# Mutating a minibinder against exodeoxyribonuclease 10

The target is bacterial exodeoxyribonuclease 10.

Target sequence: MPTLDDVRFVAIDFETADPKRDSACALGIVVVDRGEIVARDYRLIRPPRAKFNPFCVRVHGIHWSDVCDEPCFGDLWPELEVHFRGADFLVAHNAAFDKSVLHTCCRESGRTAPEQPFLCTVQLARKTWELASNKLPSVCAHLGIELNHHNAASDAEACALIAVNGLRLNPDFMSKVL

Starting binder: SLRAVIARLSPEMRRAMEALLERVSGLPPQVRATIMFLYFRENRDEEESEAATDEVFDALEELHEEAVRQ

Co-folded model of the target and the binder:
Amino acid sequence: MPTLDDVRFVAIDFETADPKRDSACALGIVVVDRGEIVARDYRLIRPPRAKFNPFCVRVHGIHWSDVCDEPCFGDLWPELEVHFRGADFLVAHNAAFDKSVLHTCCRESGRTAPEQPFLCTVQLARKTWELASNKLPSVCAHLGIELNHHNAASDAEACALIAVNGLRLNPDFMSKVL
Amino acid sequence: SLRAVIARLSPEMRRAMEALLERVSGLPPQVRATIMFLYFRENRDEEESEAATDEVFDALEELHEEAVRQ
């Protein structure tokens, strides 16, 4: 049975400009190898449409003016995909959403999405700690993790740390992913 | 439709989503679609299948697109 000492994973967090899953406007990446953070990356992304949904902006604070001169997802992907090489699984808080955004952005850009399975930190937290809420801020508060919530870099690092702490306490959870 | 997809979710998630849909019913369609999207993204029950999850996101995306087209 693999442990943290045997695996490499990539934690990600997307922010989106609107409800369409091709609208990524920020991506945070944290690479963990054998339980230690070995790389961090954060990119602003120009989404396909200039009109941002005001409620999404209220959540993450990113406007079109922040990203209009940034690369689109397809142009960034060759630089970003290197982080996923050799990873055994990916990590996100509410992973189905981030998986769908990743796959949609890759598909719409003519890029091949990473095929690794996702570990969801909401599921890990629910199986590891008896918290009233498994939302990202609540899990971070329980673990003493500093969080600037709705910042993709901060949220991705939080996901990485939750996965490390949770898999240390509940290593059997990894077999559900692998 | 969004209602049909919500009806297939687990009982707790269905109840929450139906209650939210009623609460936002008086808002413009784009606003409704966005609030439902943000809520589901943050509150989805992990026991929901990937297929059910994708159906909800597809329905919300369609509602958003229809609202923007108007």

Nothing here is measured; every structure and outcome is a computed prediction.

## Round 1: H64Y

In the predictions, H64Y appears to boost binding greatly. The histidine, on binder helix 4, rests against target P19, while tyrosine covers both D18 and P19. Binder T34 also reaches P19, and binder E46 meets target R126. The larger ring probably covers the D18–P19 loop better, and Y64 is carried forward.

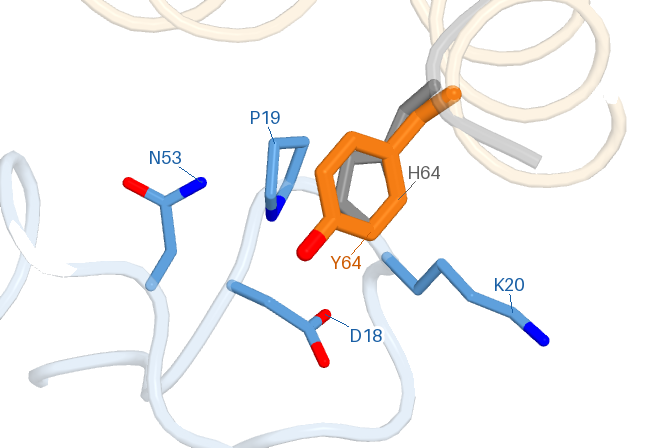
H64Y, with the old side chain gray, the new one orange, and target D18, P19, K20 and N53 blue. The close-ups each come from a single predicted structure, whose polar contacts are dashed; the text follows the consensus of the predictions, so the two can differ.

## Round 2: F57D

Introduced into the best design so far, F57D produces a large loss in predicted binding. On helix 4, F57 lies against target R21 and F97. Aspartate keeps only R21, and binder E46 loses its salt bridge to target R126. A short carboxylate is presumably a poor neighbour for F97, so phenylalanine stays.

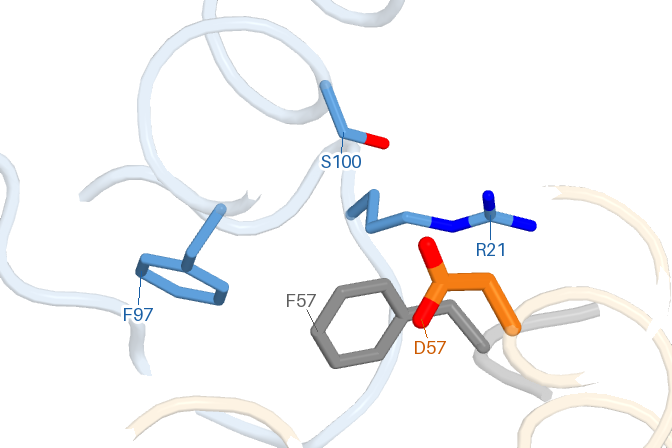
F57D beside target R21, F97 and S100.

## Round 3: L38W+Y64N

In this binder, L38W+Y64N sharply reduces predicted binding. Beforehand, L38 on helix 3 touches target F55 and V59, and binder Y64 covers target D18 and P19. The mutant cannot be placed reliably, so there are no new contacts to interpret, and neither mutation can be blamed alone. Both are dropped.

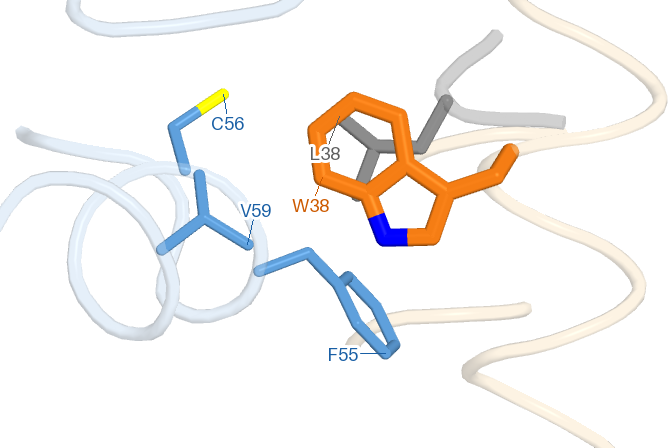
L38W with target F55, C56 and V59.

## Round 4: E46D

The short version for E46D: likely no change. In the binder loop between helices 3 and 4, either acid makes a salt bridge to target R126 and a backbone hydrogen bond to Q123. Packing shifts from target R126 to V122, apparently an even trade, and E46 stays.

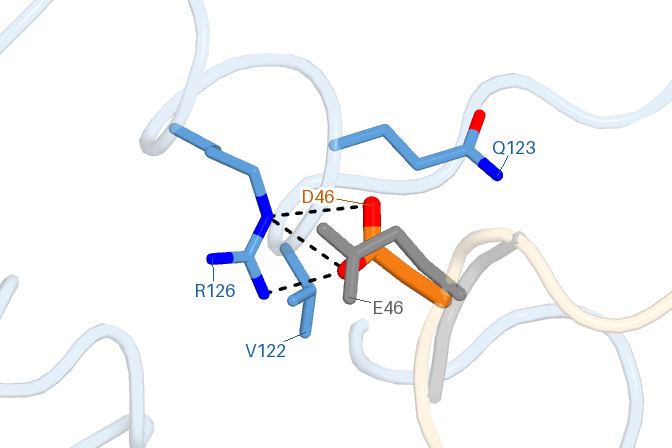
E46D near target V122, Q123 and R126.

## Round 5: Y64E

Judged against the best design so far, Y64E confers much weaker predicted binding. Glutamate still touches target P19 and adds a hydrogen bond to N53, but gives up D18. Binder T34 and L38 also lose target P19 and F55, respectively. Losing the ring and placing an acid near D18 may both hurt, and Y64 is retained.

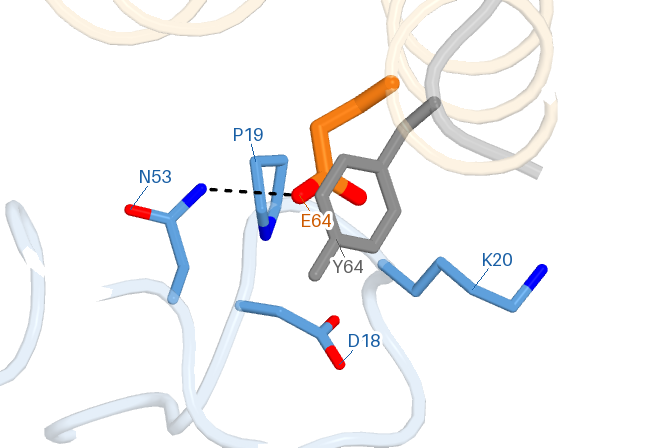
Y64E among target D18, P19, K20 and N53.

## Round 6: E46P

Our model estimates that E46P boosts binding. Proline forfeits the salt bridge to target R126 but nestles against V122, Q123 and R126, keeping the backbone hydrogen bond to Q123. Nearby, binder R44 gains a backbone hydrogen bond to target N94, and binder E47 bonds to Q123. Compact nonpolar packing seems worth more here than the charge pair, and P46 is adopted.

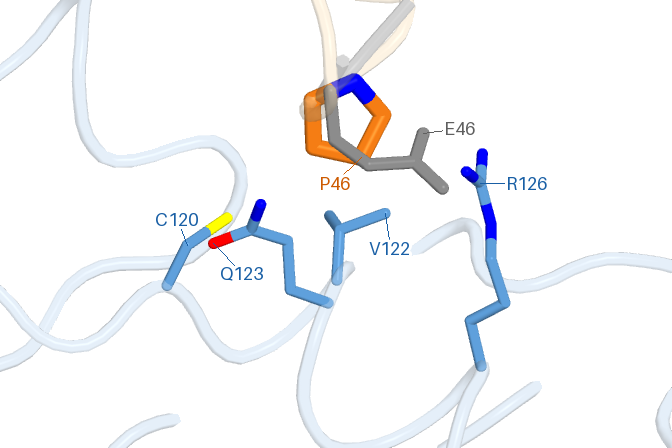
E46P against target C120, V122, Q123 and R126.

## Round 7: V31T

By the run's predictions, V31T appears to be neutral. Valine and threonine both lean on target F55 from helix 3, and their similar branched shapes probably explain the tie. V31 remains.

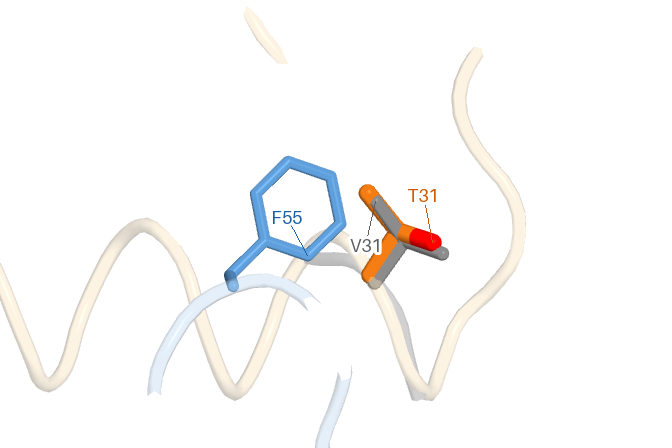
V31T next to target F55.

## Round 8: F57Y

Placed in the best design so far, F57Y produces no net change in computed binding. Tyrosine preserves the packing against target R21 and F97, although hydrogen bonds to target N94 rearrange and one to S100 disappears. The ring seems to be what counts, and F57 stays.

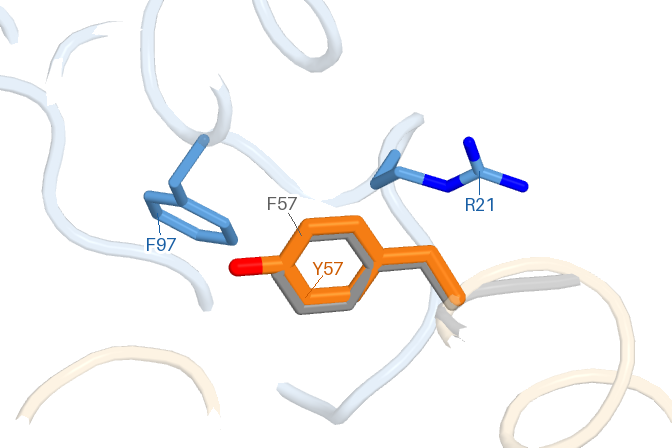
F57Y with target R21 and F97.

## Round 9: F37I+E47Q

In this binder, F37I+E47Q reduces modelled binding. F37 on helix 3 spans target P19 and F97, whereas isoleucine reaches only P19. In the binder loop, Q47 loses the hydrogen bond that glutamate makes to target Q123. Either loss could be responsible, and neither mutation is kept.

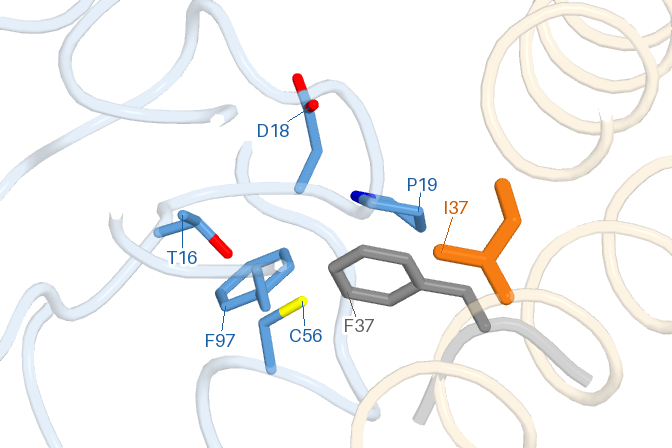
F37I amid target T16, D18, P19, C56 and F97.

## Round 10: R41F+P46E

In brief, R41F+P46E likely gives much worse binding. R41 on helix 3 makes a salt bridge to target E15, a backbone hydrogen bond to N94 and a contact with F97; phenylalanine retains only the last. Glutamate at binder position 46 merely grazes the target helix where proline sits. The pair is discarded, with each mutation's share of the loss unresolved.

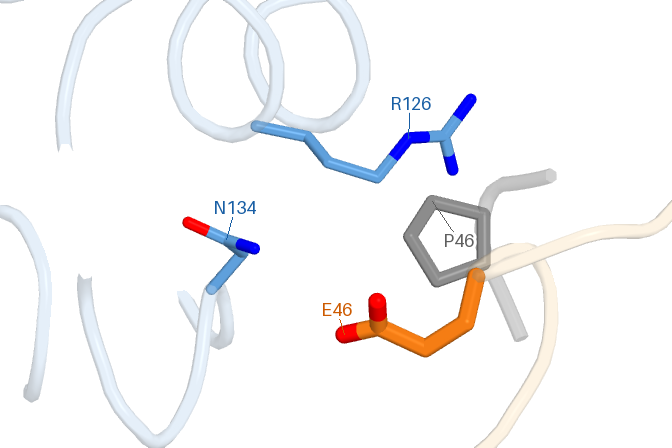
P46E near target R126 and N134, with the old binder laid onto the new pose.

## Round 11: L38Y

Compared with the best design so far, L38Y confers diminished predicted binding. Tyrosine keeps leucine's contacts with target F55 and V59 and adds C56. However, binder V31 comes off F55, and binder R44 loses its backbone bond to target N94. The extra bulk may displace neighbouring contacts, so L38 stays.

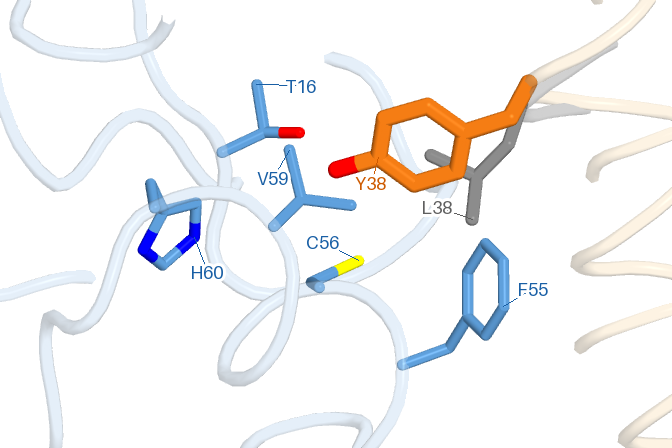
L38Y among target T16, F55, C56, V59 and H60.

## Round 12: F57M

Our model estimates that F57M diminishes binding. Methionine touches target R21 and F97 just as phenylalanine does, so the contacts do not explain the drop. A flat, rigid ring may simply fit better than a flexible chain. F57 is retained.

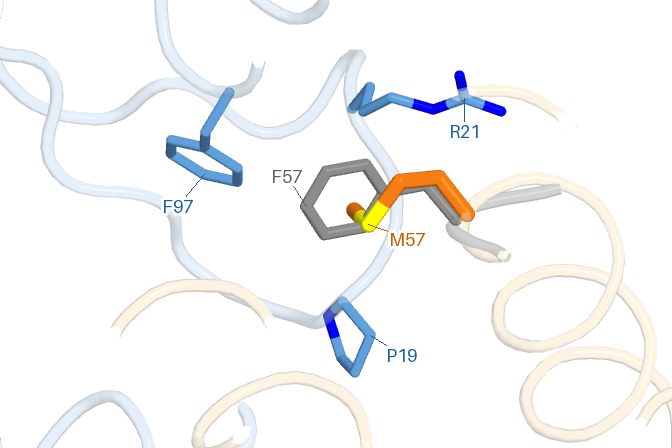
F57M beside target P19, R21 and F97.

## Round 13: P46A

As computed, P46A appears to be neutral. Alanine keeps the contact with target V122 and the backbone bond to Q123, though it no longer packs against Q123 or R126. This suggests that the position favors a small nonpolar residue over an acid, without needing proline's ring. P46 remains.

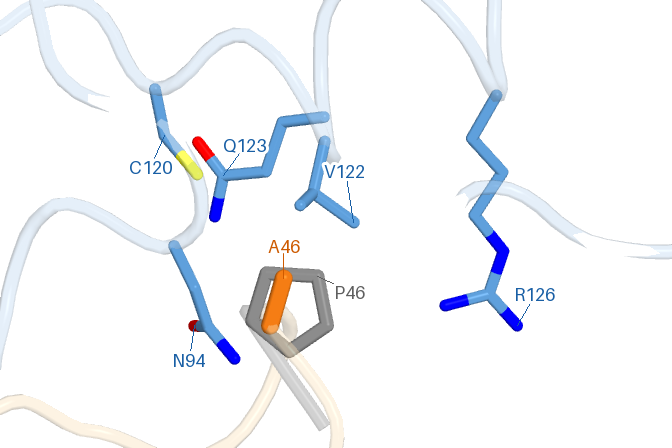
P46A with target N94, C120, V122, Q123 and R126.

## Round 14: Q30W+R44L

Introduced into the best design so far, Q30W+R44L produces a gain in predicted binding. Q30 on helix 3 hardly reaches the target, while tryptophan lies against its P54 and F55. In the binder loop, L44 keeps arginine's backbone bond to target N94 and trades the side-chain hydrogen bond for packing against N94, A96 and F97. Either added hydrophobic contact could account for the gain, and both mutations are carried forward.

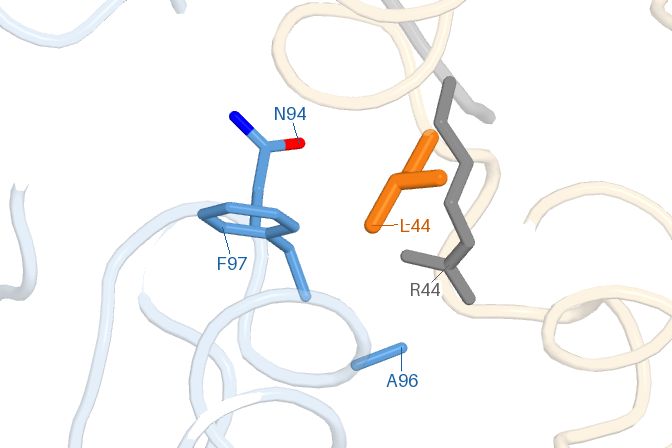
R44L against target N94, A96 and F97.

## Round 15: F57Q

In this binder, F57Q lowers expected binding. Like aspartate, glutamine holds target R21 but loses F97. Binder L44 also leaves target N94 and F97, and new polar contacts from binder R41 apparently fail to compensate. This again points to a need for the ring, and F57 stays.

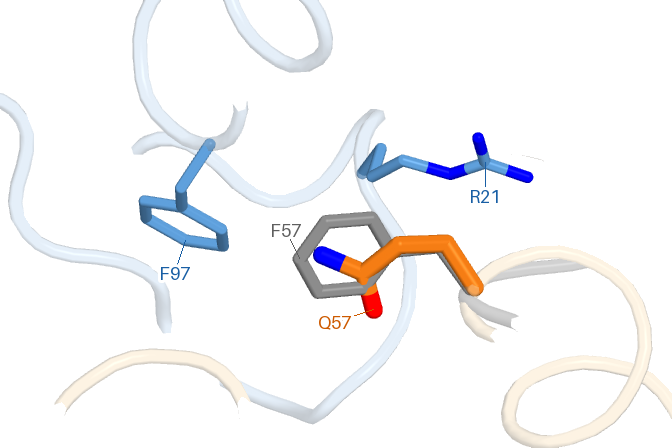
F57Q near target R21 and F97.

## Round 16: D54N

The short version for D54N: likely no change. On helix 4, asparagine keeps the hydrogen bond to target S100 but loses the salt bridge to R21. That bridge may be dispensable because binder D58 and E61 also pair with R21. D54 is left in place.

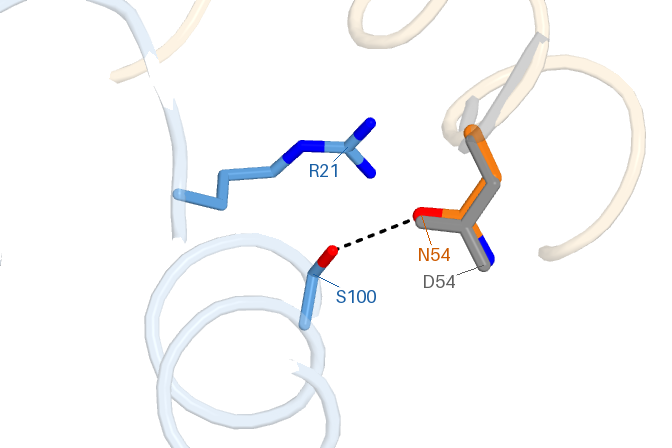
D54N with target R21 and S100.

## Round 17: E42N+N43L

Judged against the best design so far, E42N+N43L confers weaker modelled binding. Position 42, at the end of binder helix 3, only brushes the target with either side chain. Leucine at 43 removes a hydrogen bond to target K135, and binder L44 loses its backbone bond to target N94. Those losses plausibly matter, though the mutations are not tested separately. Both are dropped.

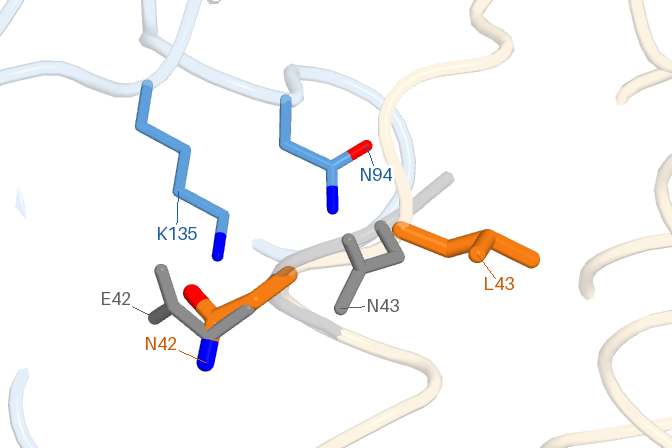
E42N+N43L beside target N94 and K135.

## The final design and what the target wants

The best design overall carries Q30W+R44L+E46P+H64Y and is predicted to bind far better than the starting binder, with a confidently modelled interface.

Final sequence: SLRAVIARLSPEMRRAMEALLERVSGLPPWVRATIMFLYFRENLDPEESEAATDEVFDALEELYEEAVRQ

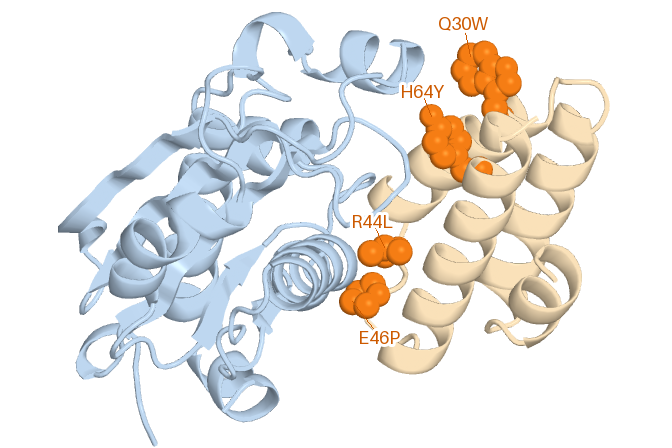
The final complex, with the target pale blue, the binder pale orange, and side chains that differ from the start as orange spheres.

The predictions favor aromatic rings on binder helix 4: tyrosine at 64 over target D18 and P19, and phenylalanine or tyrosine at 57 against target R21 and F97. Acids at either position fare very poorly, and methionine and glutamine also fall short at 57.

On helix 3, they favor leucine over tyrosine at 38, facing target F55 and V59, while position 31 accepts valine or threonine. In the binder loop, proline or alanine suits position 46, beside target V122. The hydrophobic binder residues W30 and L44 are favored as a pair.

Binder F37, R41, N43 and E47 look worth preserving, although that evidence comes only from double mutations. Around the nonpolar contacts, binder acids D45, E50, D58, E61 and E65 pair with basic target residues but are untested. Salt bridges from binder positions 46 and 54 appear expendable, so the predictions argue against trading well-fitted nonpolar packing for a possible charge pair.